Client: What is the target, and where is the site?

Consultant: It is a gammaproteobacterial protein containing a bacterial transcriptional activator domain, possibly just one domain of it. The site is mostly helical, mixing hydrophobic and charged side chains.

Client: The target sequence is: MAMQFLCSAHRQQLKRSKVVAENRWDEWMEAGREAFAQRDWQSALKYLGCSFELSEMLLSNEDLPSLSNIDRYMVSGHFLAECFARCHENCLQRHCLLAVHHHLLKLLRSPQGLGLSLQRNVEISLQMLARHYEAAGEEETLHACYQETTRLLKHRCH

The starting design, a 93-residue minibinder, is: MEERKEDRKIRKEIRKEVKKIFSSSDDEDVKFEKLAELFKKNKEKIKKILKHIFGDGTSSLLKKLLKFVDSDTDSYTREVRREFIYFLRLFFV

A model of the two together, with the target as the first chain:
Amino acid sequence: MAMQFLCSAHRQQLKRSKVVAENRWDEWMEAGREAFAQRDWQSALKYLGCSFELSEMLLSNEDLPSLSNIDRYMVSGHFLAECFARCHENCLQRHCLLAVHHHLLKLLRSPQGLGLSLQRNVEISLQMLARHYEAAGEEETLHACYQETTRLLKHRCH
Amino acid sequence: MEERKEDRKIRKEIRKEVKKIFSSSDDEDVKFEKLAELFKKNKEKIKKILKHIFGDGTSSLLKKLLKFVDSDTDSYTREVRREFIYFLRLFFV
């Protein structure tokens, strides 16, 4: 299930300039953080959802992914997941956590990932998944995810 | 009501200091030490802020953050320090 926060026109506008997109990410993240602090979950979901989708676009448009845009992707995705948790949307929370983790694993498997030190990022995304799976009682699923992640890390990291 | 305004002002001031540390050119070990000192100086204020944002004791992340505020963190490995800085960036700021 793909979550859509940006309309087609917004996506095209933001693809034109990396600097404009990065500035827009900063603005939406600040608005999202403030809405979260005020317990305005609906506004927080809107801003953080836009930030998460924008960060995915930034990563997808790069020939060589940058650590800064990987960080934007993780931060907005994990914050969005926490907002879904506050709204008792456990399936959407899981979706965000898995999307982030699987994207990082995809980078680990790719030639482009060899030039990046991704171990810490992958471990963080796994920790966020672990919190969710433990709360949901999904210990077998967590174990399988841990084994796959550990195998990939050993293969790609020395 | 006046207490709520004061609490918001305190939260914003501490958030400014945290943002300064995150945006600096310092390496991660230096950033961690500065955050640790800031948290020690403002222990009760930071506990109040974290409880306001997340509520009391319902999240394992909140428990980790409160443990950081309450404990001597000199023994944290570099990996644990990075993880903790990441969690602070997500939610405290």

Consultant: Every structure and binding effect here is computed, not measured.

Client: Binder R11, in helix 1, pairs with target E34. In helix 4, E83 grazes target Q127, and R89 pairs with target D71 and makes a backbone hydrogen bond to target R33. Does R11I/E83M/R89N raise binding?

Consultant: It doesn't; predicted binding falls sharply. No reliable pose emerges, perhaps because the salt bridges are gone.

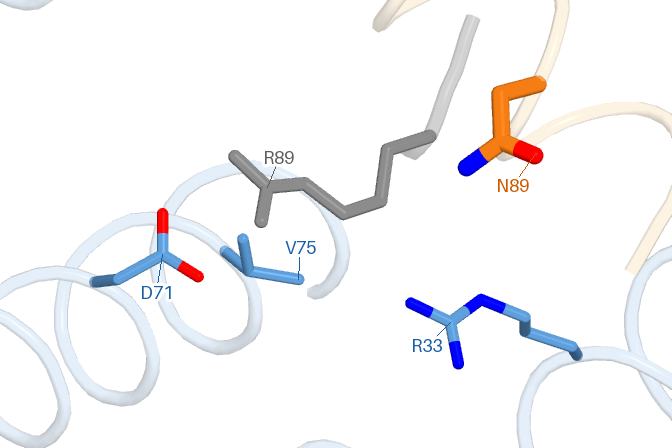
R89N laid onto the earlier pose near target R33, D71 and V75, with the old side chain gray, the new orange and target residues blue. Each close-up shows one of several predicted models, with close polar atoms joined by dashes; a bond that most other predictions lack is treated as absent in the text.

Client: Would R89F alone, replacing the partner of target D71, bind more strongly or weakly?

Consultant: More weakly, by prediction. Its placement is uncertain, and phenylalanine cannot form a salt bridge.

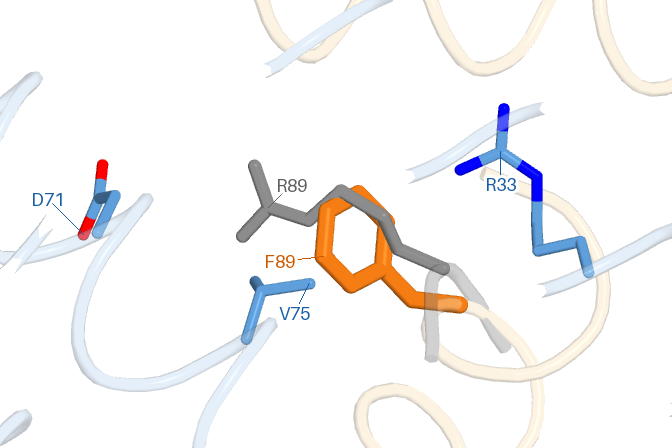
R89F with target R33, D71 and V75.

Client: How would R89M fare opposite the same aspartate?

Consultant: Likely worse than the incumbent, with no settled pose. Being long and flexible apparently isn't enough.

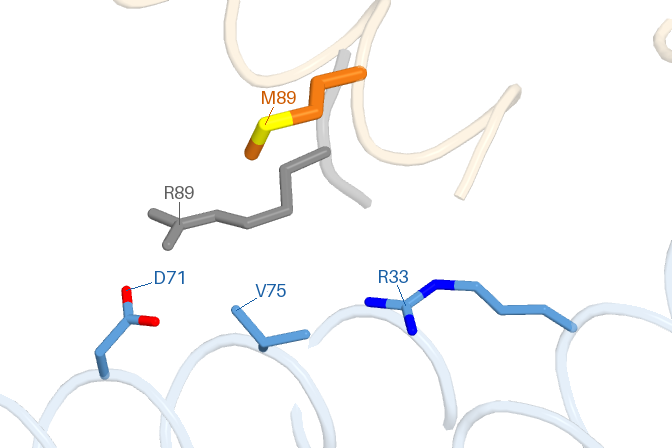
R89M laid onto the earlier pose near target R33, D71 and V75.

Client: Next door, binder L90 rests against target V75. Does L90A raise binding?

Consultant: No, it lowers predicted binding and leaves the pose unclear. Alanine may be too short to fill that hydrophobic spot.

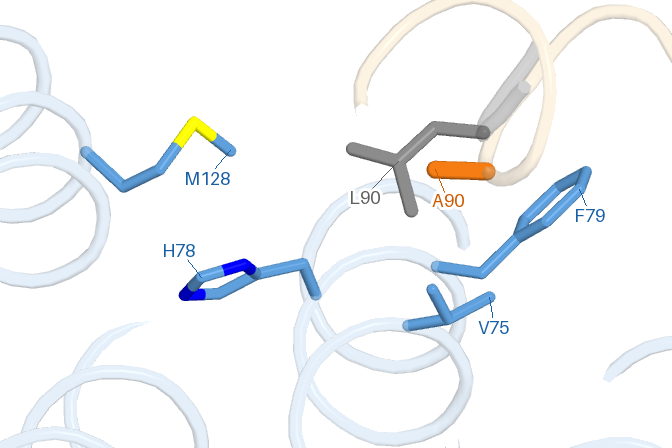
L90A with target V75, H78, F79 and M128.

Client: Is R11M, changing a partner of target E34, stronger or weaker?

Consultant: Predicted weaker, without a dependable pose. That suggests the charge pairing helps position helix 1.

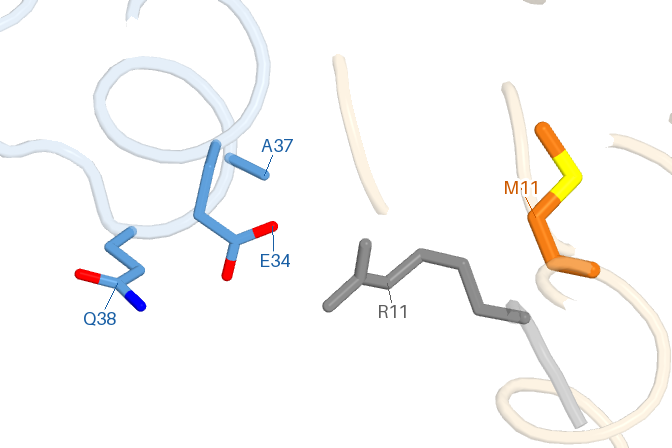
R11M with target E34, A37 and Q38.

Client: How would R89L fare, facing target D71?

Consultant: Likely worse. The pose is unresolved, and leucine offers a carboxylate nothing to pair with.

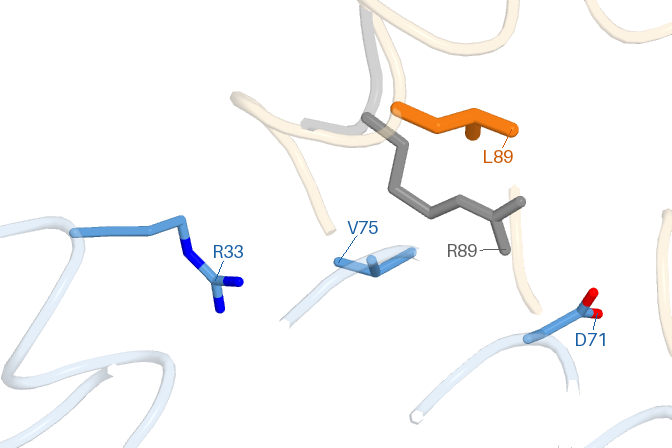
R89L with target R33, D71 and V75.

Client: Does R89Y, at that same salt bridge, raise binding?

Consultant: It doesn't; computed binding drops, with no trustworthy pose. A hydroxyl seems a poor substitute for positive charge.

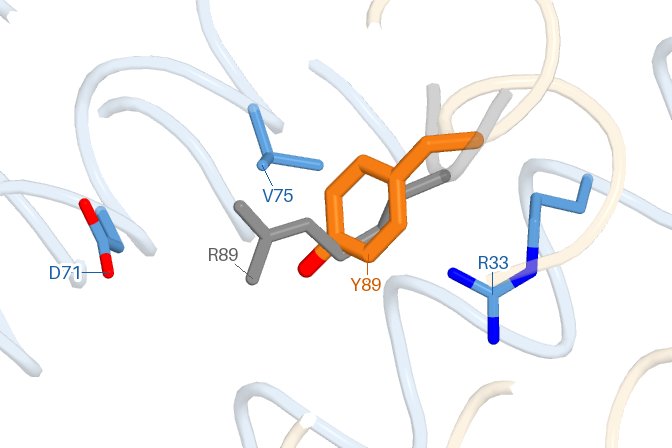
R89Y with target R33, D71 and V75.

Client: Would L90P, against target V75, be stronger or weaker?

Consultant: Weaker, as modelled, and uncertainly placed. Proline has less reach and probably distorts helix 4.

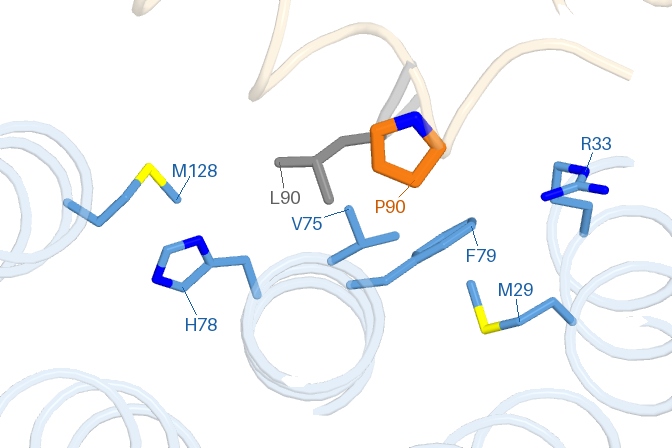
L90P with target M29, R33, V75, H78, F79 and M128.

Client: Binder I53, in helix 2, touches target F36, while S60, in helix 3, hydrogen-bonds to target R131. How would I53V/S60W fare?

Consultant: Likely better, so this mutant becomes the incumbent. V53 keeps its contact and adds a backbone hydrogen bond to target R39, while W60 lies against target M128 and R131. Extra buried surface may help, but neither edit is isolated.

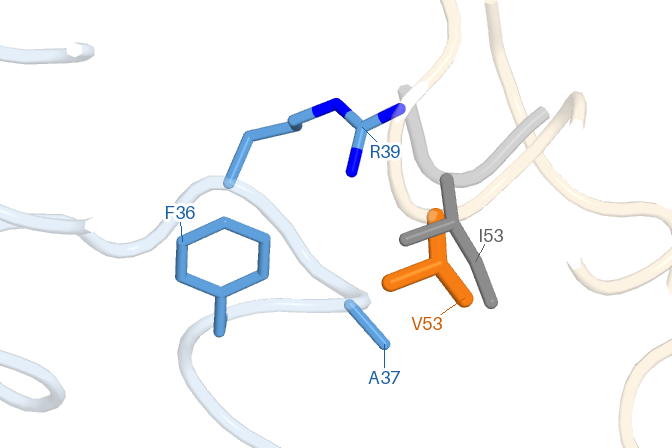
I53V with target F36, A37 and R39.

Client: Binder loop residue G57 brushes target R86. Binder R82 now pairs with target D71 and touches R120, while L90 meets target R33, V75, H78 and F79. Does G57N/R82K/L90F raise binding?

Consultant: No, predicted binding drops steeply and the pose is lost. Phenylalanine might crowd its site, but any of the edits could be responsible.

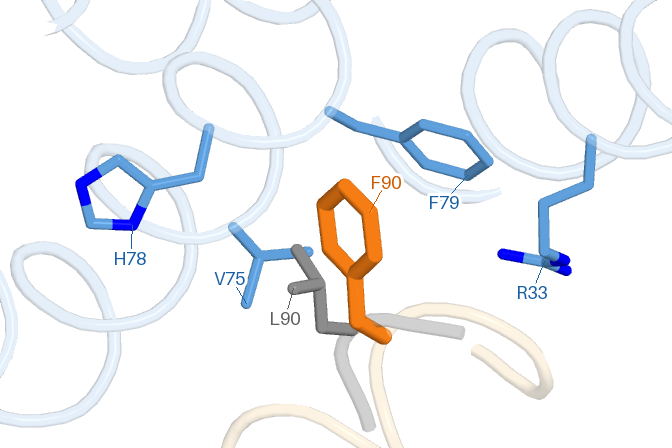
L90F with target R33, V75, H78 and F79.

Client: Binder T58, in the same loop, skims target E82 and R86. Is T58D stronger or weaker?

Consultant: Predicted stronger, and it joins the incumbent. D58 forms a salt bridge with target R131, which plausibly explains the gain.

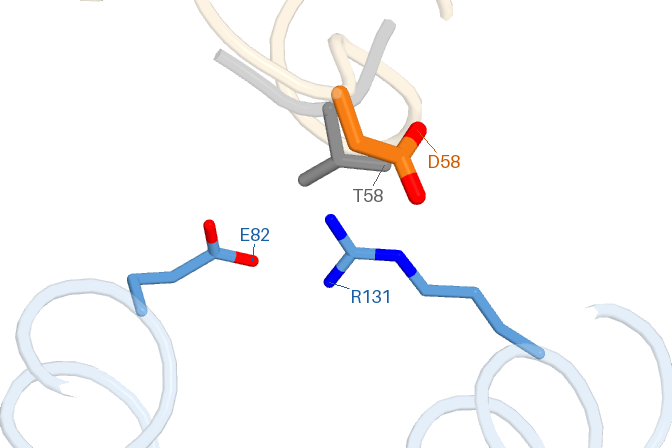
T58D with target E82 and R131.

Client: The binder's last residue, V93, makes a backbone hydrogen bond to target R33. How would V93A fare?

Consultant: Likely better, and it is carried forward. Yet A93 only grazes that arginine, and salt bridges disappear, including D58's. The contacts don't explain this gain.

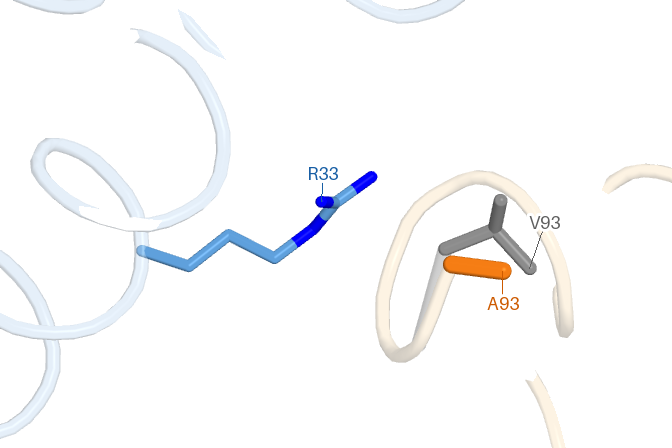
V93A with target R33.

Client: Binder E83 now hydrogen-bonds to target Q127. Y86 nestles among target M74, V75 and I124, hydrogen-bonding to H78 and the M74 backbone. Does E83F/Y86H raise binding?

Consultant: It doesn't; predicted binding is far lower, with no credible pose. Disturbing both hydrogen-bonding side chains may unseat helix 4.

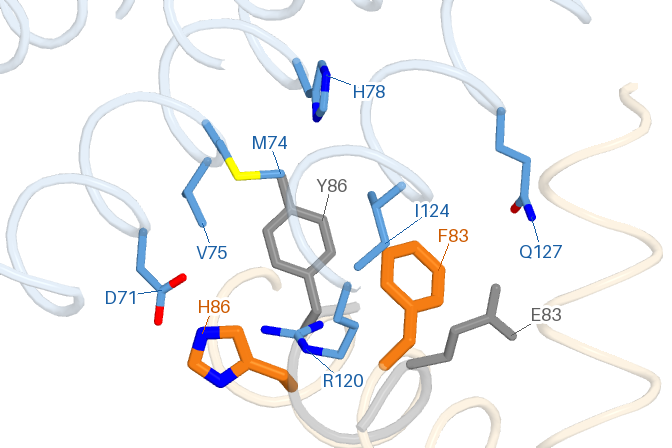
Y86H and E83F laid onto the earlier pose near target D71, M74, V75, H78, R120, I124 and Q127.

Client: Is E83F alone, replacing the partner of target Q127, stronger or weaker?

Consultant: Much weaker, by prediction. F83 touches target I124 and Q127, but the hydrogen bond goes and binder Y86 stops nestling against target M74. In this setting, the ring may displace its neighbors.

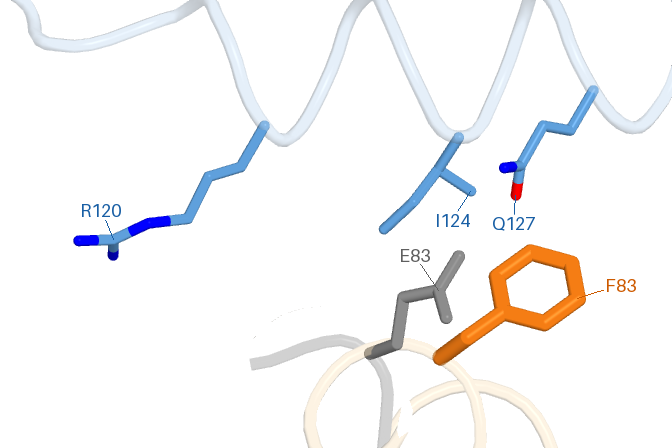
E83F with target R120, I124 and Q127.

Client: Binder W60 covers target Q127, M128 and R131; E83 bonds to that glutamine; L90 meets target R33, V75, H78 and F79. How would W60K/E83F/L90M fare?

Consultant: Likely far better, making it the incumbent. K60 has no lasting target contact, F83 settles against target Q127 and M128, and M90 keeps leucine's partners. Removing tryptophan may free room for phenylalanine, though methionine could also contribute. Since E83F alone is unfavorable, context seems decisive.

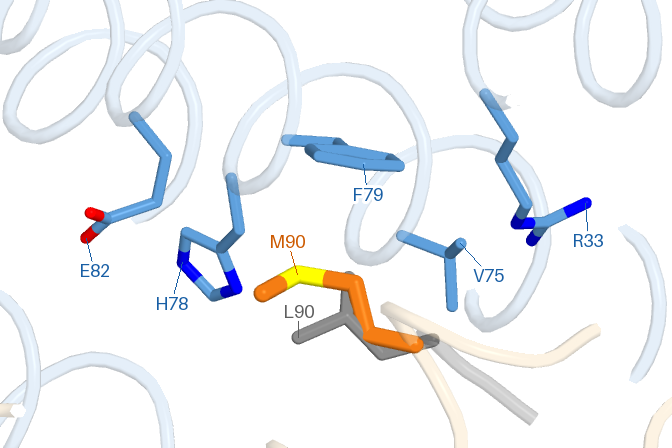
L90M with target R33, V75, H78, F79 and E82.

Client: Binder K12 pairs with target E34, and F84 has no regular target contact. Y86 touches target V75, H78 and I124, hydrogen-bonding to H78 and the M74 and V75 backbone. Does K12L/F84A/Y86H raise binding?

Consultant: No, computed binding falls a long way. L12 touches target E30 instead, and A84 stays uninvolved. H86 still bonds to target H78 but loses the backbone bonds, perhaps for lack of reach. The lost salt bridge or a loosened binder fold could matter too.

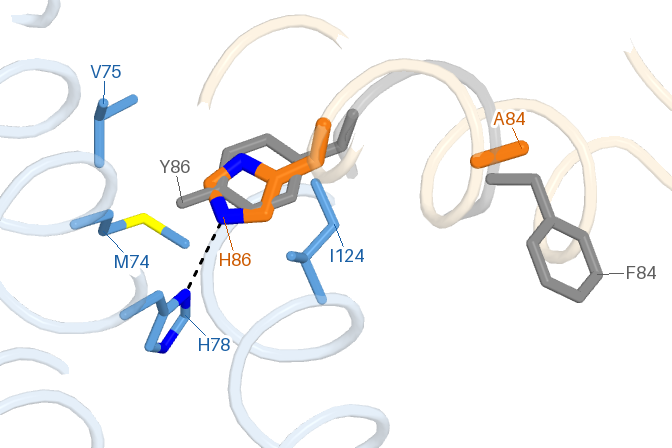
Y86H and F84A with target M74, V75, H78 and I124.

Client: Binder R81, in helix 4, has no persistent target contact. Is R81K stronger or weaker?

Consultant: Predicted weaker. K81 makes none either, although binder K19 loses its salt bridge to target D26. Any effect is presumably indirect.

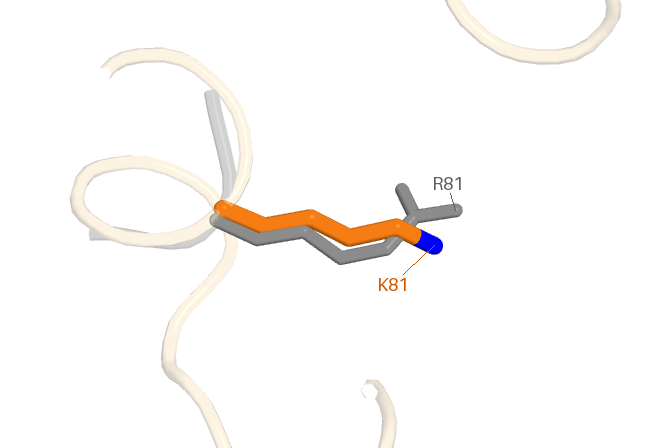
R81K, with no target residue close enough to draw.

Client: Binder L61, in helix 3, leans on target R131, and R89 pairs with target D71. How would L61D/R89K fare?

Consultant: Likely worse. K89 keeps the salt bridge, and D61 pairs with target R131 but sits near target E82. That repulsion may cost binding, though lysine's share is unknown.

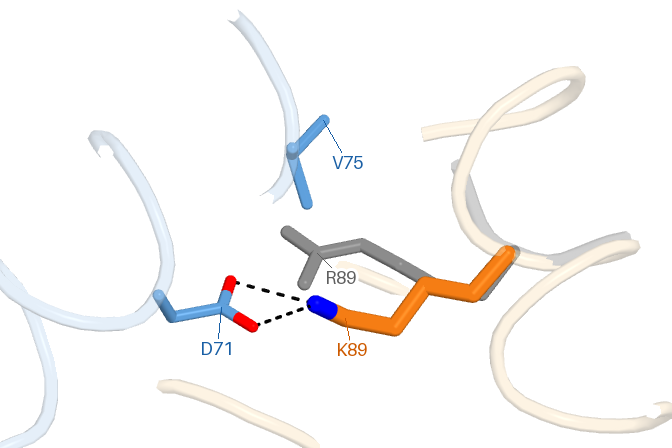
R89K with target D71 and V75.

Client: Which design is best overall?

Consultant: The W60K/E83F/L90M mutant, which carries I53V/T58D/S60K/E83F/L90M/V93A relative to the start. It is predicted to bind far better, with a confidently modelled interface.

Its sequence is: MEERKEDRKIRKEIRKEVKKIFSSSDDEDVKFEKLAELFKKNKEKIKKILKHVFGDGDSKLLKKLLKFVDSDTDSYTREVRRFFIYFLRMFFA

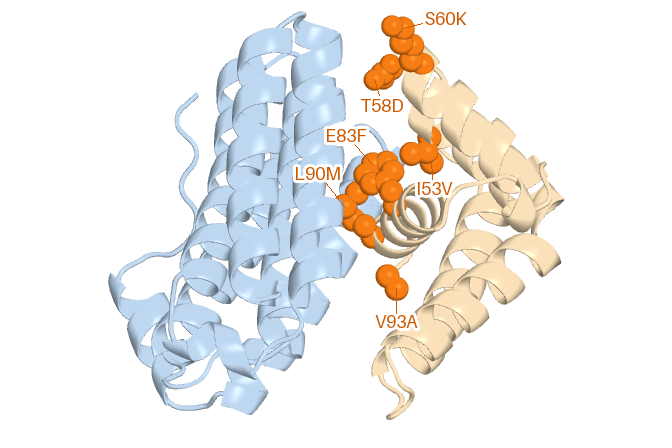
The final complex, target pale blue and binder pale orange, with side chains that differ from the start as orange spheres.

Client: What does this target want from a binder?

Consultant: The predictions favor a helix 4 that combines charge with close fit. They keep arginine at binder 89 for target D71, tyrosine at 86 for the backbone near target H78, and leucine or methionine at 90 against target V75 and F79. Phenylalanine at 83 suits target Q127 and M128 only alongside K60 and M90.

Elsewhere, they favor positive helix 1 residues, notably R11, facing target D26, E30 and E34, hydrophobic V53 and F54 against target F36, and aspartate at 58 near target R131. They argue against uncharged residues at binder 11 or 89, alanine or proline at 90, and F83 while W60 and L90 remain. Histidine at 86 and aspartate at 61 also look unfavorable, though each appears only with other edits.